# Side-chain replacements in a minibinder against ribosomal protein uS10

The target is the small ribosomal subunit protein uS10 from Listeria monocytogenes serovar 1/2a.

Target sequence: MAKQKIRIRLKAYDHRILDQSAEKIVETAKRSGASVSGPIPLPTEKSIYTVLRAVHKYKDSREQFEMRTHKRLIDIVNPTPQTVDSLMRLDLPSGVDIEIKL

Starting binder sequence: SEEEENAAIEGFAEVMKKIKKKYAKTKKRREMVGEVLEMAERLKKNELSAEEVREKDKEAEGIKSSNLRFYVLLFLIFLKMIAEKREARRRQ

The predicted pose of the binder on its target:
């Protein structure tokens, strides 16, 4: 049977919910018997948003907001069906974006 | 046992239906989820091969919604594990 690896990348603007989600994924995978690497912090991404104020039809004015996207990487090696079941049942908080690569 | 596996498949299908409501906002995305739910029904009947699941993986990697893609790929991984396990048992 071929060795399987699930690579999970988490992104969020709020590092607290990101770390809570990462910890939950890691604990869930370990409890199921899978080998887990991470969570490994990846470089933070910065995005700058420019908005016009609501009444700015009378005035050319701008406000800038910097948003930092925090990222974590988790590798799960040799996942079992129970590992996948448990991951599927996780309810991710709003604001956490998750990506999987097989 | 197969009975326990089928119960797990049905439970995952219920989770995927919730994911569909939460994340599958376009007709194309809803159709994709419907297709993988149908694959789960076929697996319960032993009518789904692991190769069919591997082919679906490639299509699912094209889903642009990251959260939907995550859950669909997880679901397919689960179906593939069960299908491979059943195929191995039949070869014994």
């Amino acid at each position: 049977m071929a060795k399987q690896k699930i690579r999970i990348r988490l992104k969020a603007y709020d590092h607290r919910i990101l770390d809570q989600s990462a910890e939950k994924i890691v604990e869930t995978a370990k409890r199921s018997g899978a080998s887990v690497s991470g969570p490994i912090p990846l470089p933070t991404e910065k995005s700058i948003y420019t908005v016009l104020r609501a009444v700015h039809k009378y005035k050319d004015s701008r406000e800038q907001f910097e948003m930092r996207t925090h990222k974590r990487l988790i590798d799960i090696v040799n996942p079992t069906p129970q590992t996948v079941d448990s991951l599927m049942r996780l309810d991710l908080p709003s604001g956490v974006d998750i990506e999987i690569k097989l | 046992s197969e009975e326990e596996e089928n119960a797990a498949i049905e439970g995952f299908a219920e989770v995927m239906k919730k994911i569909k409501k939460k994340y599958a906002k376009t007709k194309k995305r809803r159709e994709m989820v419907g297709e993988v739910l149908e694959m789960a029904e076929r697996l319960k009947k032993n009518e789904l091969s692991a190769e069919e699941v591997r082919e679906k993986d490639k299509e699912a990697e094209g889903i642009k919604s990251s959260n939907l893609r995550f859950y669909v790929l997880l679901f397919l991984i689960f179906l593939k594990m069960i299908a491979e396990k059943r195929e191995a048992r039949r070869r014994q």

All structures here are computer models, and every effect on binding is predicted from them rather than measured.

Round 1. The variant carrying p.Asp57Leu and p.Lys80Leu looks, in the prediction, like a far better binder than the starting sequence. Asp57, in binder helix 3, has no steady target contact, and Lys80, in helix 4, only grazes target Gln4. Both leucines lightly touch target Leu102, and Leu80 still grazes Gln4. Elsewhere, binder Met16 gains contact with target Met88, and binder Ser66 takes over from Asn67 in hydrogen bonding to the target's Ile98 backbone. Removing charges near a nonpolar residue may help, but such light contacts hardly explain so large a gain. Both replacements enter the parent sequence, the best design so far, on which the next round builds.

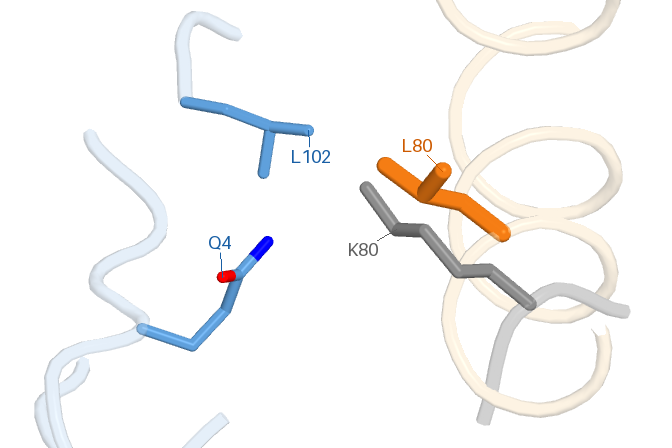
The p.Lys80Leu replacement near target Gln4 and Leu102, with the old side chain gray, the new one orange and target residues blue. Each close-up shows one of several predicted models, with close polar atoms joined by dashes; some don't hold up in repeat predictions, and the text doesn't count them.

Round 2. With p.Glu61Gln and p.Leu73Trp, predicted binding worsens. Glu61, in binder helix 3, forms a salt bridge with target Lys101, whereas the neutral glutamine makes no lasting contact. In helix 4, Trp73 keeps the leucine's contact with target Ile100 and also reaches Lys101. Either the lost charge pair or the bulky ring could be responsible, and neither replacement is kept.

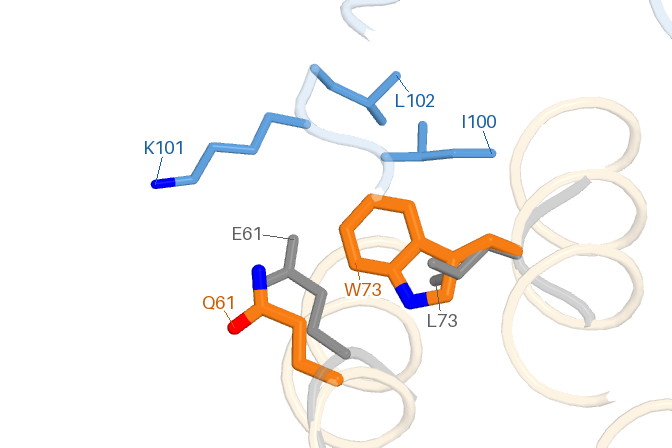
The p.Leu73Trp and p.Glu61Gln replacements beside target Ile100, Lys101 and Leu102.

Round 3. The p.Phe12Thr variant is predicted to associate with the target more readily than the parent sequence. Phe12, in binder helix 1, lies against Val84, Asp85 and Met88 of a target helix. Threonine retains the Met88 contact and hydrogen bonds to Asp85, which suggests that a small hydroxyl-bearing side chain suits this carboxylate better than an aromatic ring does. Binder Val15 also gains contact with target Arg89. The replacement is carried forward.

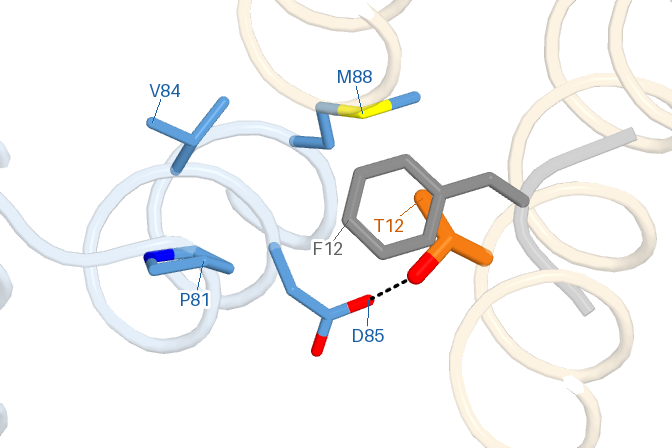
The p.Phe12Thr replacement with target Pro81, Val84, Asp85 and Met88.

Round 4. When introduced together, p.Leu74Phe and p.Phe75Arg are predicted to impair binding severely. Leu74, in binder helix 4, sits among the target's nonpolar Val84, Leu87, Met88 and Ile100. Phenylalanine reaches target Ile6 and Ile8 but leaves Met88, while Arg75 rests on Met88 as Phe75 does. Binder Thr12 also loses its hydrogen bond. Crowding at position 74, a charge beside a hydrophobic patch, or both may be the cause. The parent sequence stands.

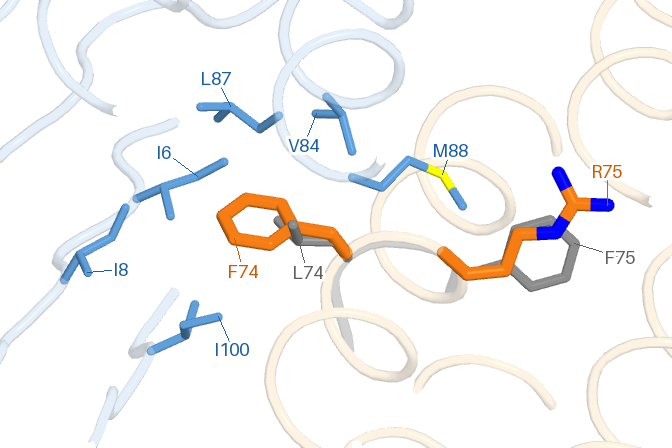
The p.Leu74Phe and p.Phe75Arg replacements among target Ile6, Ile8, Val84, Leu87, Met88 and Ile100.

Round 5. Within the binder, p.Tyr71Phe leaves predicted affinity about the same. Tyr71, in helix 4, contacts target Met88 and hydrogen bonds to the backbone of target Leu90. Phenylalanine lacks the hydroxyl and keeps only the Met88 contact. The bond apparently adds little, perhaps because water is an equally good partner for these groups. Tyrosine stays.

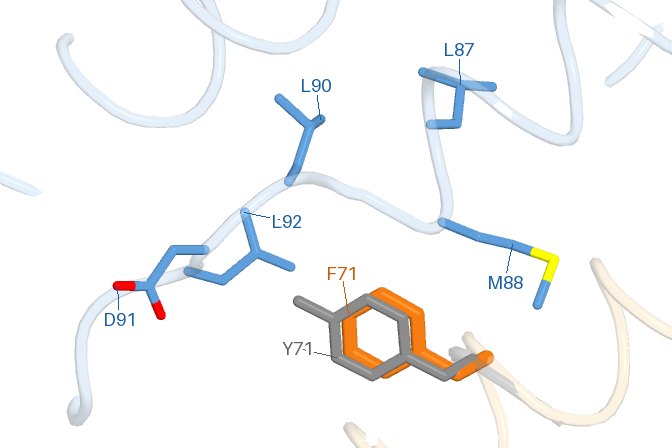
The p.Tyr71Phe replacement near target Met88 and Leu90.

Round 6. The p.Tyr71Leu variant looks, as modelled, like neither a better nor a worse binder than the parent sequence. Leucine also gives up the bond to target Leu90 while resting on Met88. Taken with round 5, this suggests that nonpolar contact suffices here, with or without a ring. The replacement is not kept.

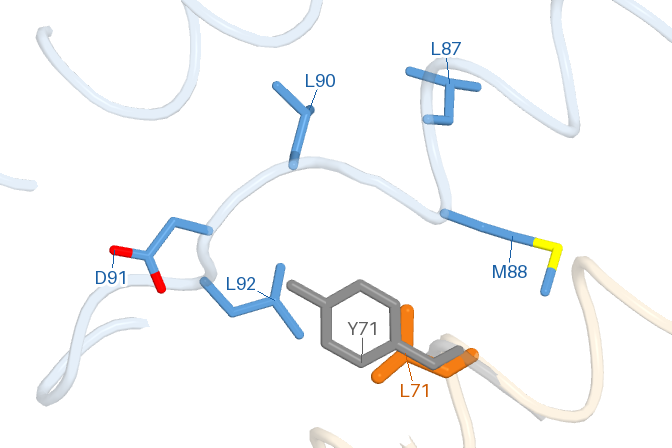
The p.Tyr71Leu replacement near target Met88 and Leu90.

Round 7. With p.Asn67Lys, p.Leu73Lys and p.Met81Phe, all in binder helix 4, predicted binding improves. Asn67 only brushes target Ser94 and Val96, whereas Lys67 lies along Leu92 and hydrogen bonds to the backbone of Pro93 and Val96. Lys73 preserves the leucine's contact with target Ile100 and adds a bond to its backbone. Lysine can do both jobs because its hydrocarbon chain ends in a hydrogen bond donor. Binder Phe81 keeps the methionine's contacts with target Pro79, Thr80, Pro81 and Val84, and extends to Gln4, Ile6 and Leu102. Binder Glu84 also gains a hydrogen bond to Gln4. All three replacements join the parent sequence, their separate contributions unresolved.

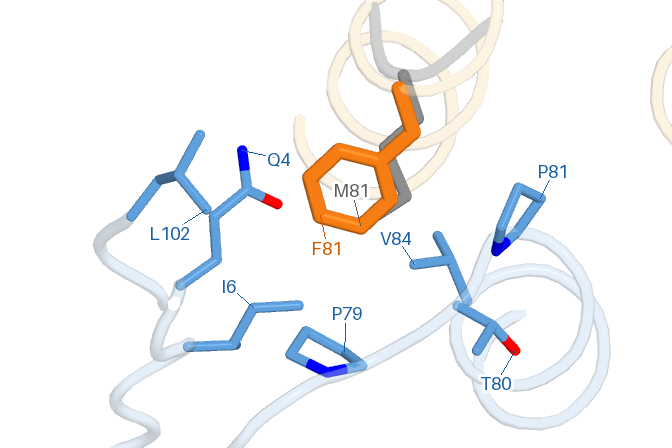
The p.Met81Phe replacement with target Gln4, Ile6, Pro79, Thr80, Pro81, Val84 and Leu102.

Round 8. The variant with p.Lys67Leu and p.Phe81Met is expected to associate about as readily as the parent sequence. Binder Leu67 loses the lysine's backbone bonds and only skims the target around Leu92, while Met81 withdraws from target Gln4, Ile6 and Leu102. Tolerance of these losses points to Lys73 as a possible contributor in round 7, although no variant tests it alone. The parent sequence is unchanged.

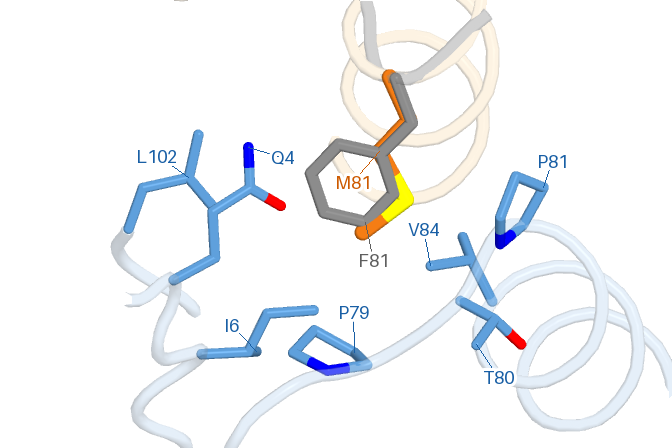
The p.Phe81Met replacement with target Gln4, Ile6, Pro79, Thr80, Pro81, Val84 and Leu102.

Round 9. When introduced into helix 4, p.Ser66Phe, p.Leu74Ala and p.Glu84Ile have little net effect on predicted binding. Binder Phe66 leans on target Asp97, replacing the serine's hydrogen bonds to Asp97 and the Ile98 backbone. Ala74 retains only target Met88 among the leucine's partners, and Ile84 cannot make the glutamate's bond to target Gln4. The contacts do not explain why so much can be lost at no apparent cost. None of the replacements is kept.

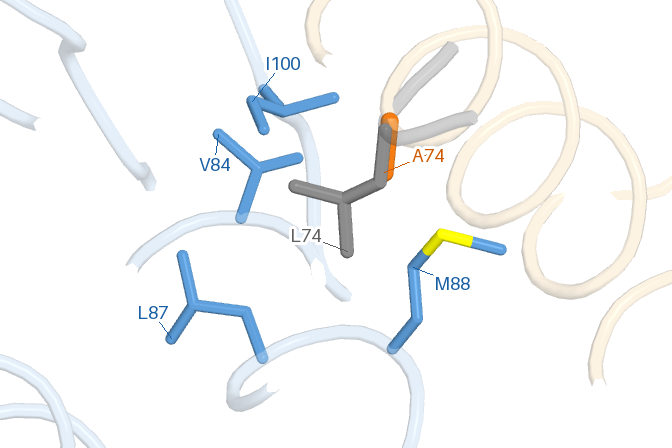
The p.Leu74Ala replacement facing target Val84, Leu87, Met88 and Ile100.

Round 10. Within the binder, p.Ala8Leu, p.Ala13Gly and p.Phe81Leu together do not appreciably alter computed affinity. Neither alanine, both in helix 1, steadily contacts the target. Leu8 reaches target Pro81, Gln82 and Asp85, while Gly13 remains out of contact. Leu81 loses the phenylalanine's reach to target Ile6, Val84 and Leu102. The effects may cancel or may each be small, and the parent sequence stands.

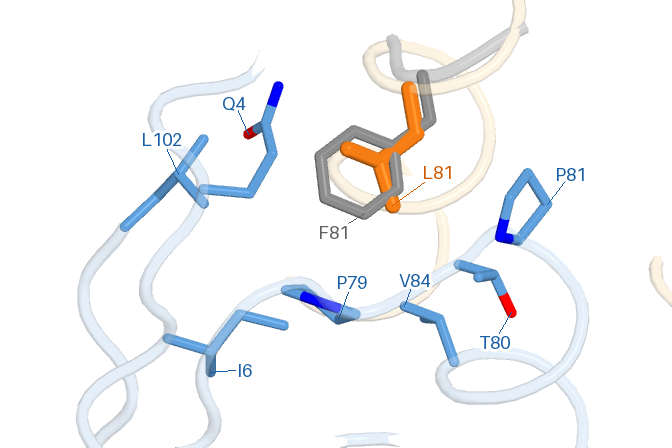
The p.Phe81Leu replacement with target Gln4, Ile6, Pro79, Thr80, Pro81, Val84 and Leu102.

Round 11. The variant carrying p.Lys73Trp and p.Leu74Ile looks, in the prediction, like a far worse binder than the parent sequence. Trp73 still touches target Ile100 but lacks the lysine's backbone bond. Ile74 meets the same target residues as leucine, although branching close to the backbone makes it less favorable in a helix. Tryptophan at position 73 also accompanies the decline in round 2, so its bulk is suspect, but neither round isolates it. Both replacements are dropped.

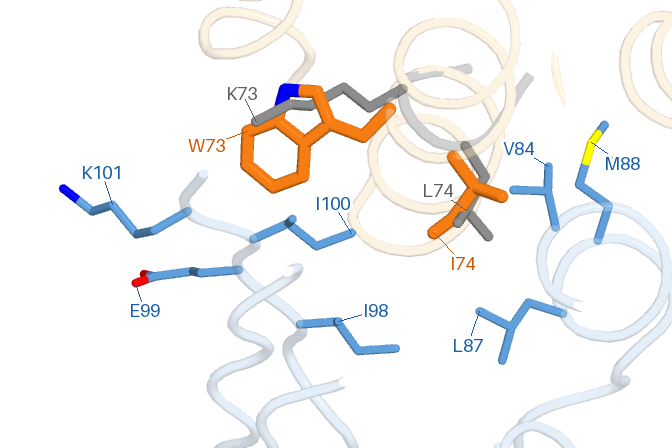
The p.Leu74Ile and p.Lys73Trp replacements with target Val84, Leu87, Met88 and Ile98 through Lys101.

Round 12. With p.Lys67Met, predicted binding holds. Methionine keeps the contact with target Leu92 and adds Ile98, but forfeits the bonds to the Pro93 and Val96 backbone. Nonpolar contact may compensate, though round 8 suggests that those bonds are dispensable anyway. The binder retains Lys67.

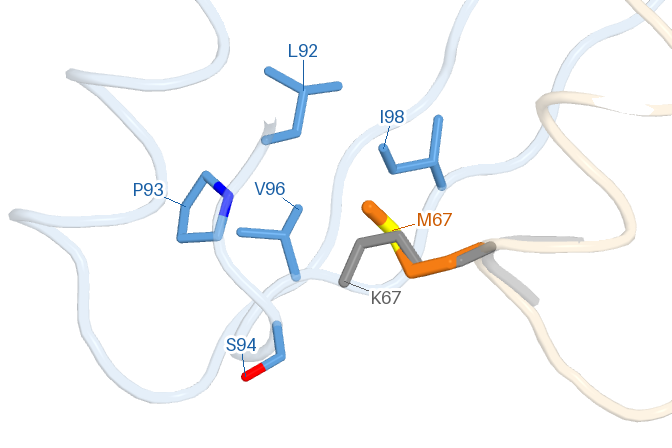
The p.Lys67Met replacement beside target Leu92, Pro93, Ser94, Val96 and Ile98.

Round 13. The variant with p.Phe81Leu alone is predicted to associate about as readily as the parent sequence. Leucine stays on the target loop at Pro79, Thr80 and Pro81 while losing Gln4, Ile6, Val84 and Leu102. The ring's wider reach therefore seems to contribute little, a reminder that more contact need not mean higher predicted affinity. Phe81 remains in the parent sequence.

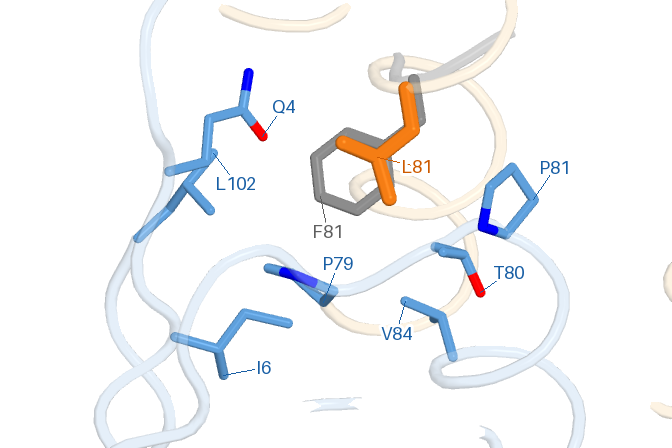
The p.Phe81Leu replacement beside target Pro79, Thr80, Pro81 and neighboring residues.

Round 14. When introduced into helix 1, p.Met16Glu has essentially no effect on modelled binding. Glutamate rests on target Met88 just as the binder's methionine does. Its methylene groups may supply the contact while its charge stays in water, as would be possible at the rim of an interface. The replacement is not carried forward.

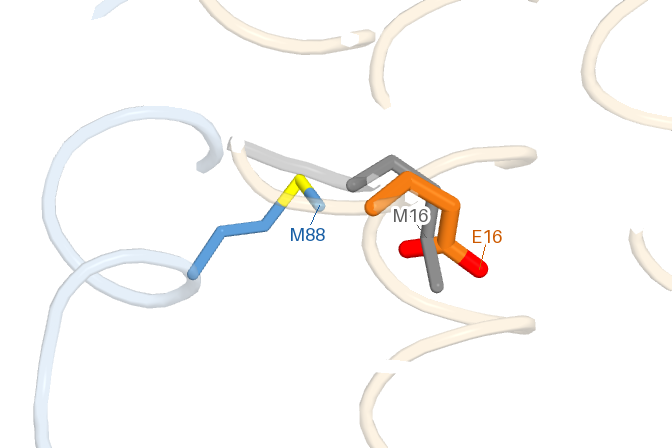
The p.Met16Glu replacement next to target Met88.

Round 15. Within the binder, p.Phe78Asn and p.Glu84Asp decrease predicted affinity. Phe78, in helix 4, covers target Pro81 and Val84, whereas the smaller, polar asparagine touches only Val84. Binder Asp84, shorter than glutamate, loses the hydrogen bond to target Gln4. Binder Thr12 also loses its bond to target Asp85. Because the Gln4 bond disappears without net penalty in round 9, reduced nonpolar cover at position 78 is the likelier cause, though unproven. The parent sequence stands.

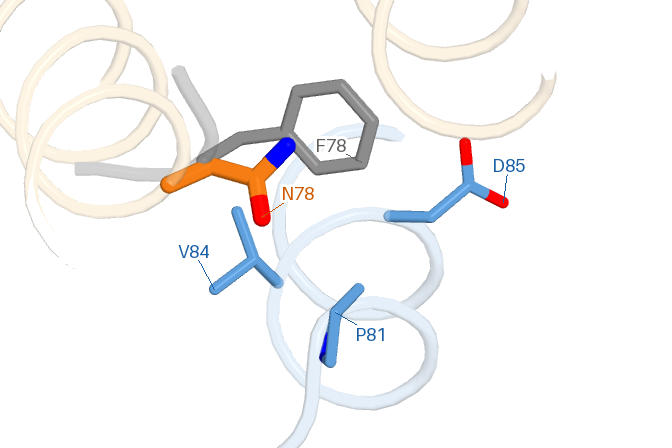
The p.Phe78Asn replacement with target Pro81, Val84 and Asp85.

Round 16. The variant with p.Asn46Gln, p.Phe81Leu and p.Arg86Gln looks, as computed, like neither a better nor a worse binder than the parent sequence. Binder positions 46, in a loop, and 86, in helix 4, have no stable target contact before or after replacement. Leu81 keeps only target Thr80 and Pro81, again suggesting that the ring is optional. Nothing is carried forward.

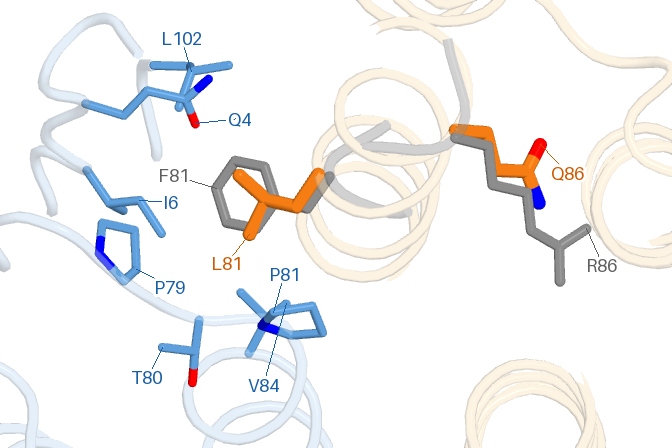
The p.Phe81Leu and p.Arg86Gln replacements, shown with target Thr80, Pro81 and neighboring residues.

Round 17. With p.Leu80Val, predicted binding holds. Both side chains, in binder helix 4, only graze target Leu102, and binder Leu57 now settles against that residue. So peripheral a position seems to accept either size of nonpolar side chain. The parent sequence keeps Leu80.

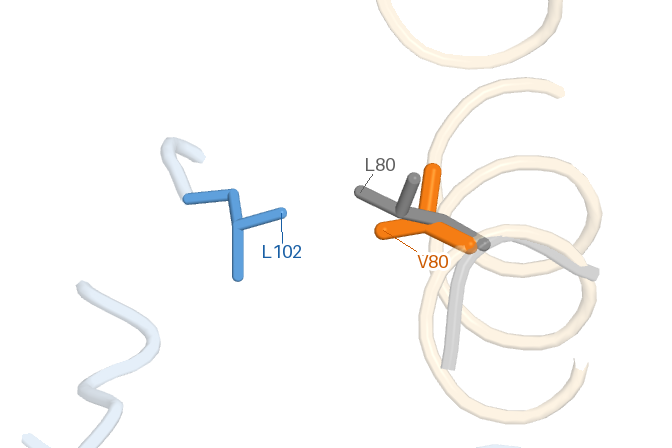
The p.Leu80Val replacement near target Leu102.

The best design overall is the parent sequence established in round 7, which carries p.Phe12Thr, p.Asp57Leu, p.Asn67Lys, p.Leu73Lys, p.Lys80Leu and p.Met81Phe. It is predicted to bind far better than the starting sequence, and its interface is modelled with confidence.

Final binder sequence: SEEEENAAIEGTAEVMKKIKKKYAKTKKRREMVGEVLEMAERLKKNELSAEEVREKLKEAEGIKSSKLRFYVKLFLIFLLFIAEKREARRRQ

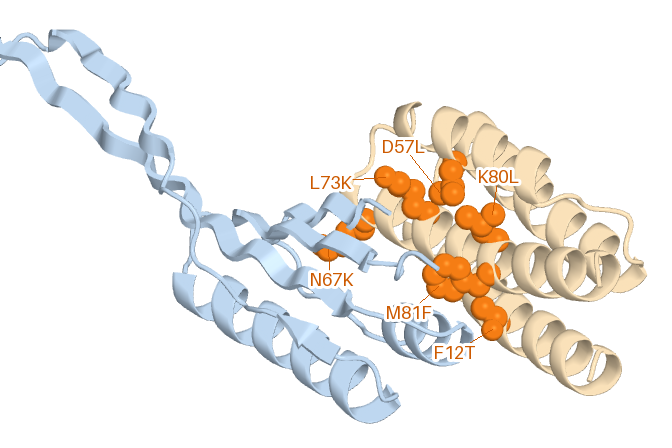
The whole final complex, with the target pale blue, the binder pale orange and side chains that differ from the start as orange spheres.

The predictions favor a binder that lays a nonpolar helical face across the target's Val84, Leu87 and Met88 and the strand bearing Ile98 and Ile100. Binder helix 4 supplies that face through Phe70, Tyr71, Leu74, Phe75, Ile77 and Phe78, with Val15 of helix 1 also covering target Met88. Leucines at binder positions 57 and 80, near target Leu102, are favored as a pair over the charged originals.

Around that face, the favored design places polar groups where they have partners. Threonine is preferred to phenylalanine at binder position 12, beside target Asp85, and is the only gain traced to a single replacement. Lysine at position 73 plausibly helps by bonding to the target's Ile100 backbone, while binder Lys22 and Arg69 pair with target Asp91 and Glu99, respectively. Other binder positions allow a choice: tyrosine, phenylalanine or leucine at 71, lysine, methionine or leucine at 67, phenylalanine, leucine or methionine at 81, methionine or glutamate at 16, and leucine or valine at 80.

The predictions disfavor binder variants with tryptophan at 73, phenylalanine or isoleucine at 74, arginine at 75, asparagine at 78, glutamine at 61 or aspartate at 84. Each appears only alongside another replacement, so these cautions are provisional. Since one variant tolerates alanine at 74, a poorly fitting shape may cost more there than lost contact does. Overall, the predictions favor keeping the nonpolar face uncrowded and free of unpartnered polar groups.